# Editing a minibinder against a DUF1033 family protein

The target was a DUF1033 family protein from Carnobacteriaceae.

Target sequence: MYQIFFTEGEYEPWWFFEDWQSLIIKKIDYPDLNDAKIAYREFTQELANQYPYQKEKEPYLAAYWCEEEMVYCESCEDDIQLFHGVMLLKDEKVLE

Starting binder sequence: SLYKKIRNIFKIIYLSILKLKNFFKKKFKETGPFLEEIADKILNFLIDELEKEFNRFKIEMAKETGDESLLFFAKILLQ

This is the structural model for those sequences.
């Protein structure tokens, strides 16, 4: 089963820190990989049009942000950058 | 476990770098935009190096423990 995960939080989703699943705000399941790839490209194109800053990691990992959106980091005791992430995963693992 | 502790240490370092980026942005926004740009470039470089070291750590832990799930994350992200 392939999934597209949307994340919002303190770090780009590809770090996969221990609490990365807590950043997930939406998940869409795709039984077919080609359908998932098409959907990933459409979702990331929309975010790329909406946000001035982005970074991508191969394969199918992306983050988008703007300077105005911040999130309070309790361990930092300050606001830090909010990241909007998109990942295409297979059974919660990065594709080969 | 040791894996969870080390993953948390990398997260702490990452968030500390982001906090410094935000501090320098606020500090130099009006008085030193050139200094802000230099600080941002340095901190982005440190983030890139931290990512590489974290992914190397995952590969080494996979080799020592035989847990290949760590290997998939690290090999792909190092490229």
């Amino acid at each position: 089963m392939y999934q597209i995960f949307f994340t919002e939080g303190e770090y780009e989703p590809w770090w996969f820190f221990e609490d990365w699943q807590s950043l997930i705000i939406k998940k869409i399941d795709y039984p077919d990989l080609n359908d998932a790839k098409i959907a990933y490209r459409e979702f990331t194109q929309e975010l790329a049009n909406q946000y001035p800053y982005q970074k991508e990691k191969e394969p199918y990992l992306a983050a988008y942000w703007c300077e105005e959106e911040m999130v309070y980091c309790e361990s930092c005791e300050d606001d830090i950058q909010l990241f909007h992430g998109v990942m295409l995963l297979k059974d919660e693992k990065v594709l080969e | 476990s040791l894996y969870k502790k080390i993953r948390n240490i990398f997260k702490i370092i990452y968030l500390s770098i982001l906090k410094l980026k935000n501090f320098f942005k606020k500090k130099f926004k009006e008085t030193g935009p050139f200094l802000e740009e230099i600080a941002d470039k340095i901190l982005n470089f440190l983030i890139d190096e931290l990512e590489k070291e974290f992914n190397r750590f995952k590969i080494e832990m996979a080799k020592e423990t035989g847990d290949e799930s760590l290997l998939f994350f690290a090999k792909i992200l190092l490229q």

All structures and outcomes described here were computed by a structure prediction model rather than measured, and real binding may differ.

## Step 1: Lys4 to Gly

Editing Lys4 to Gly, in the binder's first helix, left predicted binding about the same. Lysine had rested against target Glu18 and formed a salt bridge with it, whereas glycine hardly reached it. The charge pair therefore seemed dispensable. The starting design remained the incumbent, the best design so far and the basis for the next edit.

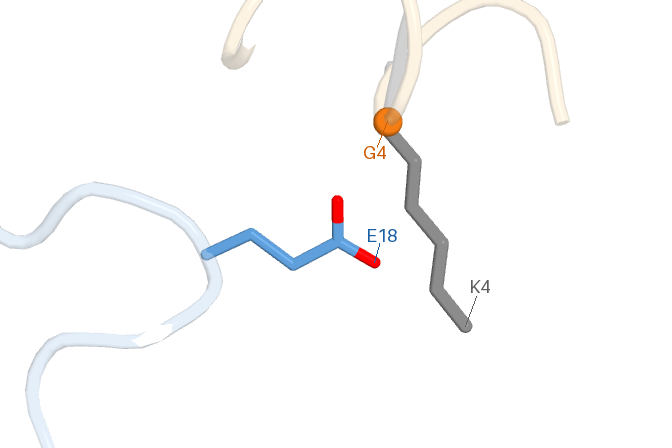
Binder Lys4 to Gly beside target Glu18, with the old side chain gray, the new one orange and target residues blue. Here and below, any dashes link polar atoms that lie close in one sampled model; the text follows the consensus of the predictions, so the two can differ.

## Step 2: Glu51 to Gln

Glu51 to Gln, in the binder's second helix, was computed to be neutral and was not kept. Glutamine still lay against target Trp15 but, being uncharged, lost the salt bridge to target Lys57. New contacts between binder Gln79 and target Glu58 may have compensated.

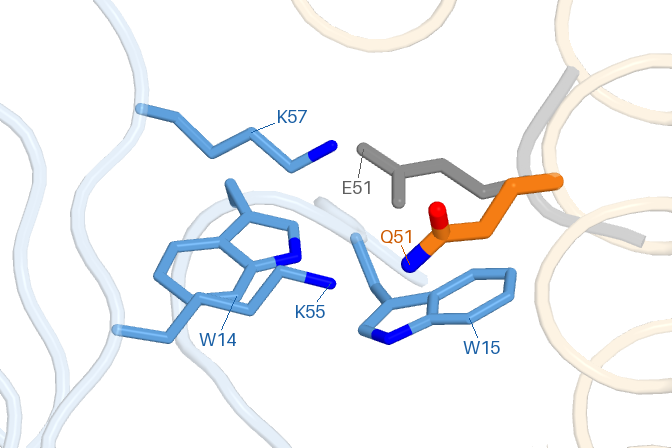
Binder Glu51 to Gln near target Trp15 and Lys57.

## Step 3: Phe73 to Trp

Changing Phe73 to Trp in the third helix gave an equivalent predicted binder, so the incumbent stayed. The larger ring touched target Val94 as well as the original partner, target Phe16, without evident benefit.

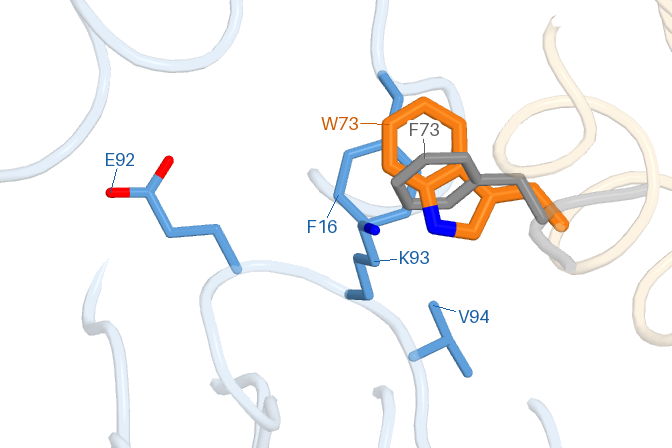
Binder Phe73 to Trp near target Phe16 and Val94.

## Step 4: Lys11 to Arg and Ile42 to Phe

Together, Lys11 to Arg and Ile42 to Phe made no clear difference to predicted binding and were set aside. In the first helix, arginine preserved lysine's packing with target Phe17 and salt bridge to target Asp19, and exchanged contact with target Tyr11 for a bridge to target Glu10. Binder position 42, in the second helix, made no lasting target contact with either side chain.

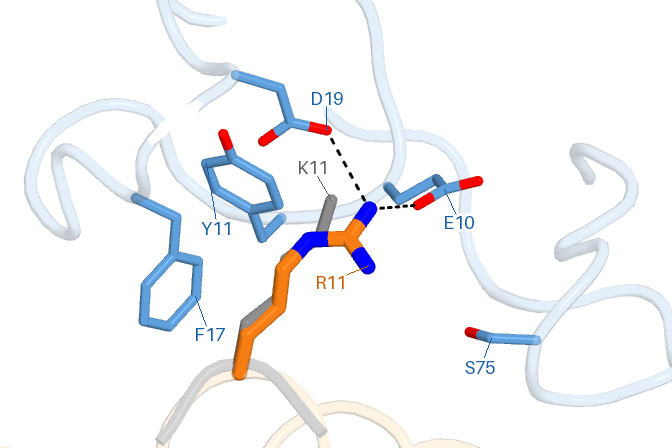
Binder Lys11 to Arg among target Glu10, Tyr11, Phe17 and Asp19.

## Step 5: Leu50 to Met

With Leu50 to Met in the second helix, the design was expected to bind much like the incumbent, which was retained. Both hydrophobic side chains leaned on target Trp15, apparently doing the same job.

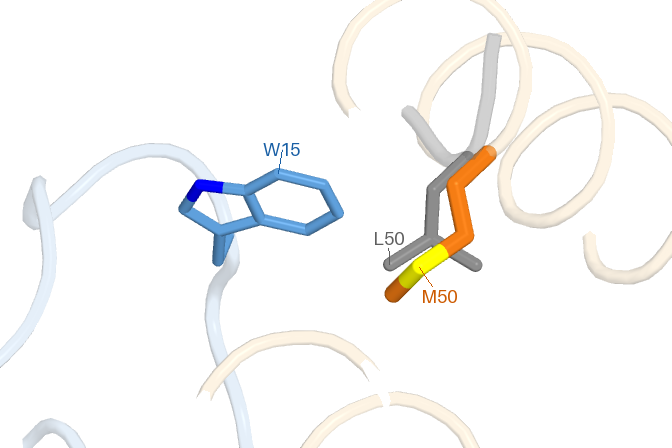
Binder Leu50 to Met beside target Trp15.

## Step 6: Asn22 to His and Phe72 to Ala

Pairing Asn22 to His with Phe72 to Ala was computed to be neutral, and neither edit was kept. In the first helix, histidine traded asparagine's hydrogen bond to the backbone of target Asp79 for packing against target Met70. In the third, phenylalanine had only grazed target Glu96, while alanine sat against target Lys93.

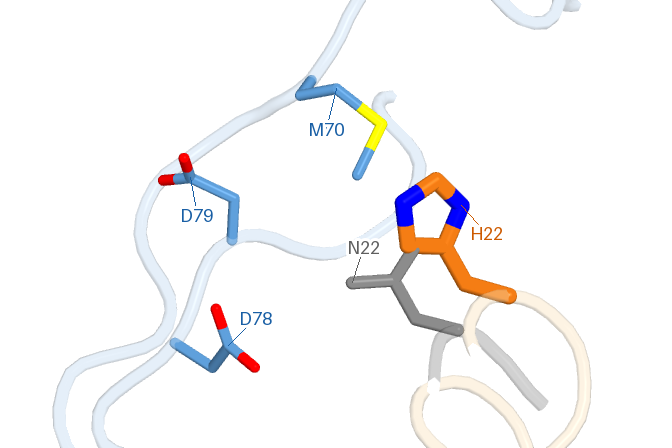
Binder Asn22 to His near target Met70, Asp78 and Asp79.

## Step 7: Arg7 to Glu

Arg7 to Glu, in the first helix, produced a better predicted binder that became the incumbent. Arginine had touched target Glu18 and hydrogen-bonded to the backbone of target Phe16. Glutamate lay against both Phe17 and Glu18 in this target loop and bonded to the backbone of Glu18. The edit brought two negative charges close together, so the new fit presumably outweighed their repulsion.

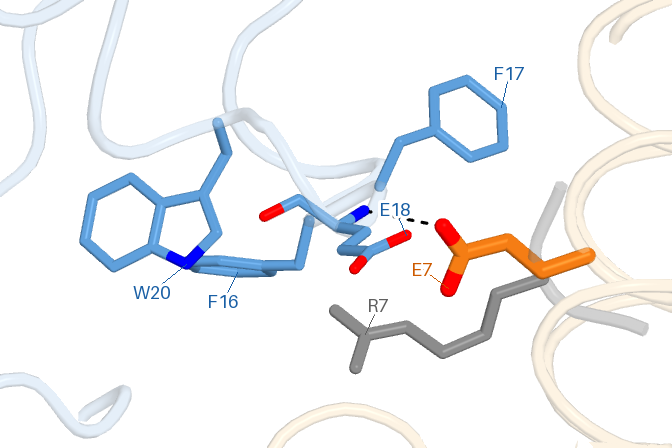
Binder Arg7 to Glu near target Phe16, Phe17 and Glu18.

## Step 8: Lys4 to Arg and Ile47 to Trp

Predicted binding held level after Lys4 to Arg and Ile47 to Trp, and the incumbent stood. Arginine stayed against target Glu18 without lysine's salt bridge. In the second helix, isoleucine had merely brushed target Trp15, whereas tryptophan reached target Glu12 and Phe83. The added packing brought the pair no net advantage.

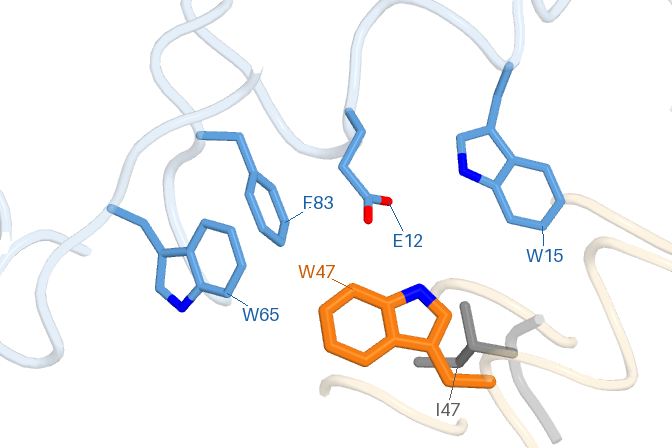
Binder Ile47 to Trp among target Glu12, Trp15 and Phe83.

## Step 9: Lys25 to Ile and Leu77 to Val

The design carrying Lys25 to Ile and Leu77 to Val was predicted to bind more weakly and was dropped. Isoleucine gave up the first helix's salt bridge and close packing with target Glu67. In the third helix, valine lost only leucine's glancing contact with target Lys57. The broken charge pair seemed the likelier cause, but neither edit was tested alone.

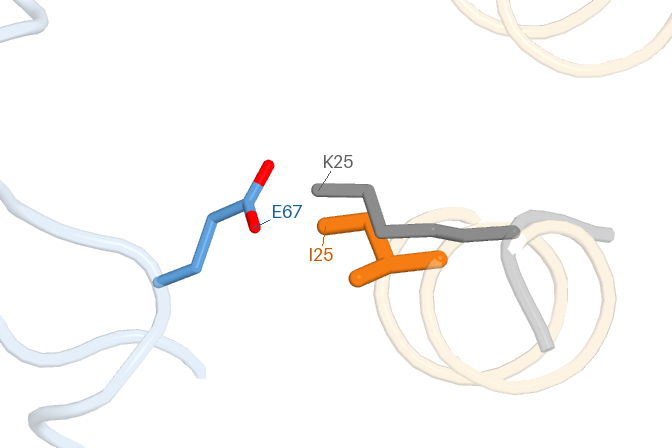
Binder Lys25 to Ile beside target Glu67.

## Step 10: Leu50 to Phe

Leu50 to Phe was computed to be neither favorable nor unfavorable and was not adopted. Like leucine and methionine, phenylalanine rested on target Trp15, suggesting that an aromatic ring offered nothing special here.

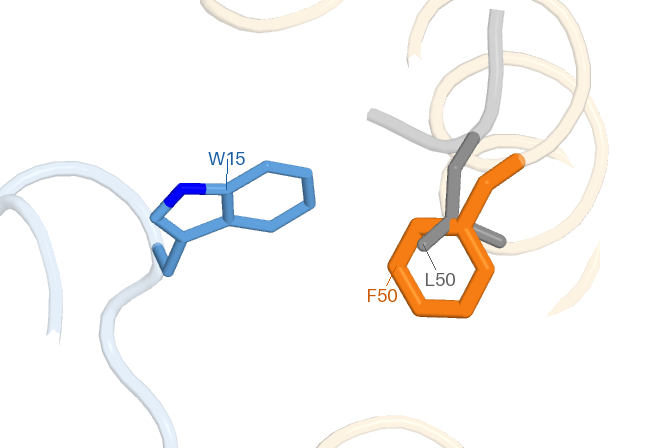
Binder Leu50 to Phe beside target Trp15.

## Step 11: Phe54 to Ile

Editing Phe54 to Ile in the second helix gave a poorer predicted binder, which was discarded. Both side chains touched target Trp15 and Phe17, so the direct partners did not explain the decline. A flat ring may have fitted these aromatic residues better than a branched chain. Elsewhere, binder Glu7 lost its hydrogen bond to the target backbone, and binder Ile76 parted from target Pro59 and Val94.

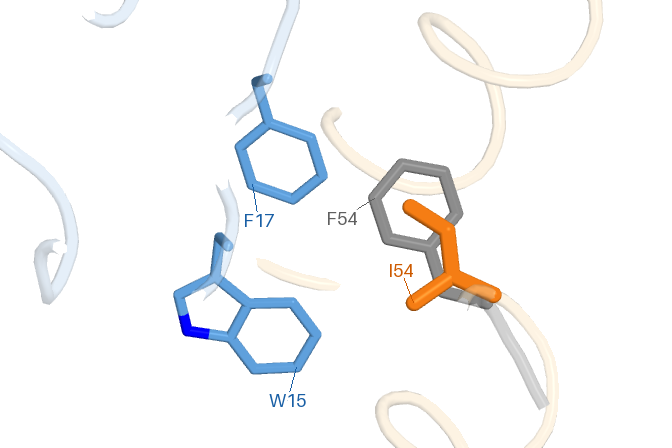
Binder Phe54 to Ile near target Trp15 and Phe17.

## Step 12: Asp48 to Glu

Asp48 to Glu, in the second helix, left expected binding essentially unchanged and was not kept. Aspartate had paired with target Lys55, and the longer glutamate also bridged to target Lys57. An extra salt bridge often adds little, because charged groups must shed water to form it.

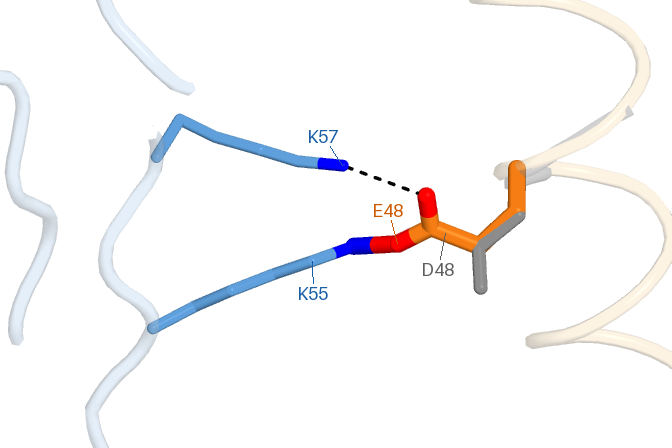
Binder Asp48 to Glu near target Lys55 and Lys57.

## Step 13: Phe73 to Tyr

The Phe73 to Tyr variant was predicted to bind about as tightly as the incumbent and did not replace it. Tyrosine kept phenylalanine's contacts with target Phe16 and Val94, added target Lys93 and hydrogen-bonded to the backbone of target Glu92. As with tryptophan, a wider reach did not appear to help.

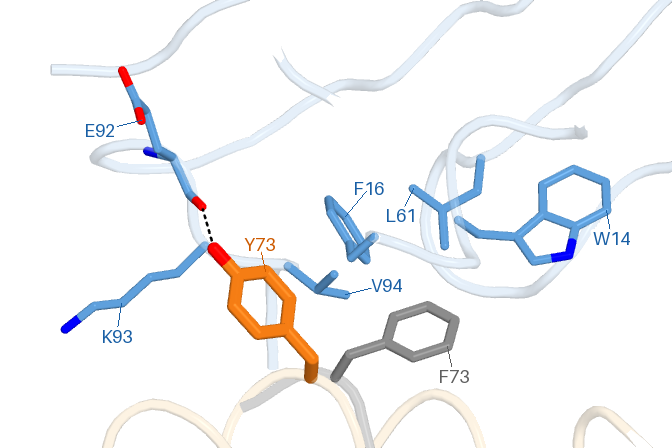
Binder Phe73 to Tyr among target Phe16, Glu92, Lys93 and Val94.

## Step 14: Glu36 to Arg and Phe73 to Gln

With Glu36 to Arg and Phe73 to Gln, the design was expected to be a stronger binder, and both edits entered the incumbent. In the second helix, glutamate had made no lasting target contact, but the oppositely charged arginine formed a salt bridge with target Glu67, while binder Lys25 lost its own. Glutamine kept phenylalanine's contact with target Phe16 but not target Val94. Binder Leu18 and Asn22 also settled against target Ile80 and Met70, respectively. The new bridge was a plausible contributor, although the gain could not be assigned to either edit.

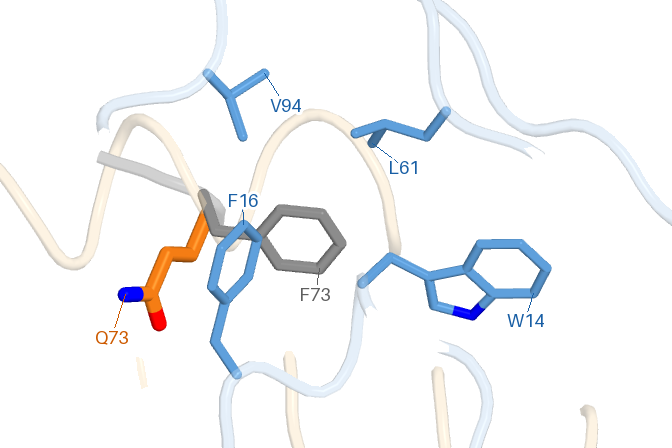
Binder Phe73 to Gln near target Phe16 and Val94.

## Step 15: Leu50 to Lys and Lys75 to Arg

Combining Leu50 to Lys with Lys75 to Arg gave a comparable predicted binder, so neither was carried forward. The new lysine lost leucine's contact with target Trp15. In the third helix, arginine hydrogen-bonded to the backbone of target Leu95, a residue its predecessor had only skimmed. Either the effects cancelled or both were small.

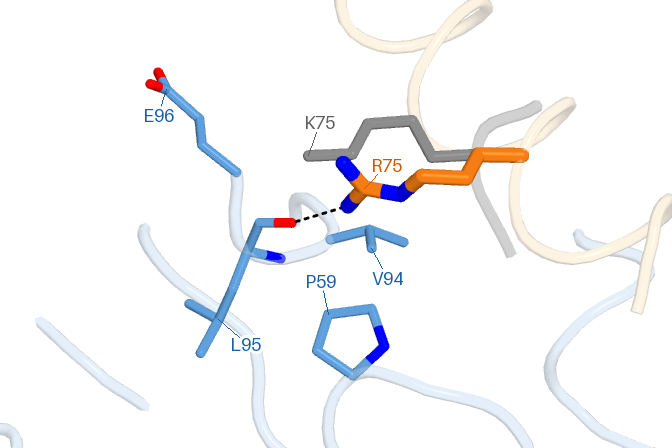
Binder Lys75 to Arg near target Leu95 and Glu96.

## Step 16: Ser69 to Asp

Ser69 to Asp, in the third helix, was computed to be favorable and joined the incumbent. Serine had lacked a consistent target partner, whereas aspartate lay against target Lys93 and hydrogen-bonded to the backbone of target Val94. Its negative charge may have suited the nearby lysine, though no salt bridge appeared. Binder Phe72 and Leu77 gained contacts with target Val94 and Trp15, respectively, suggesting a better seated helix.

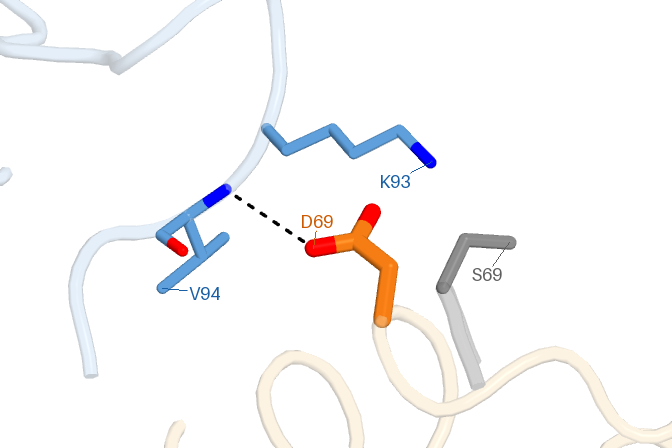
Binder Ser69 to Asp beside target Lys93 and Val94.

## Step 17: Lys11 to Val

After Lys11 to Val, the design was expected to be a weaker binder, and the incumbent stayed. Valine still touched target Phe17 but could not form lysine's salt bridge to target Asp19. Arginine had preserved that bridge in the neutral pair of step 4, so this position appeared to need a long, positively charged side chain.

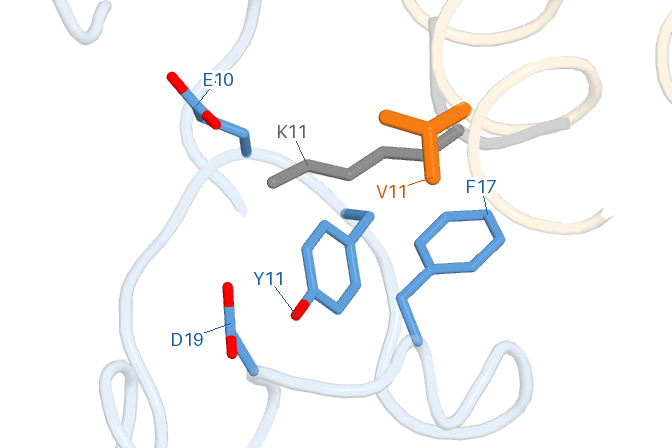
Binder Lys11 to Val near target Phe17 and Asp19.

## Step 18: Lys4 to Gln

Lys4 to Gln had no appreciable effect on predicted binding and was not kept. A hydrogen bond to target Glu18 replaced lysine's packing against it. As glycine and arginine had suggested, little seemed to depend on this side chain.

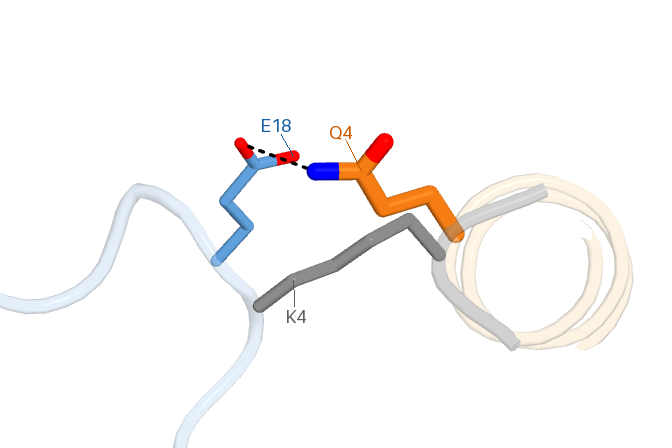
Binder Lys4 to Gln beside target Glu18.

## The final design: Arg7 to Glu, Glu36 to Arg, Ser69 to Asp and Phe73 to Gln

The incumbent from step 16 was the best design overall. It was a far better predicted binder than the start, with a confidently modelled interface.

Final binder sequence: SLYKKIENIFKIIYLSILKLKNFFKKKFKETGPFLREIADKILNFLIDELEKEFNRFKIEMAKETGDEDLLFQAKILLQ

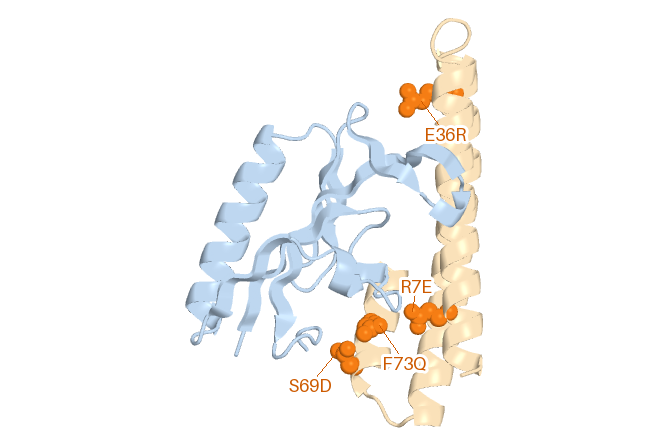
The final complex, with the target pale blue, the binder pale orange and side chains that differ from the start as orange spheres.

The predictions favored a binder that covered the target's aromatic Trp15 and Phe17. Binder Tyr14, which was never varied, and Phe54 touched both, and phenylalanine was preferred to isoleucine at position 54. Around this patch, they favored glutamate at binder position 7 and aspartate at 69, each bonded to the target backbone, and lysine or arginine at 11 facing target Asp19. A positive partner for target Glu67 also seemed useful, although binder Arg36 was favored only in company with Gln73.

The edits to avoid, by these predictions, were Phe54 to Ile, Lys11 to Val, and Lys25 to Ile combined with Leu77 to Val. Binder positions 4 and 50 tolerated varied chemistry, while larger rings at 73 and an extra salt bridge from 48 added contacts without improving predicted binding.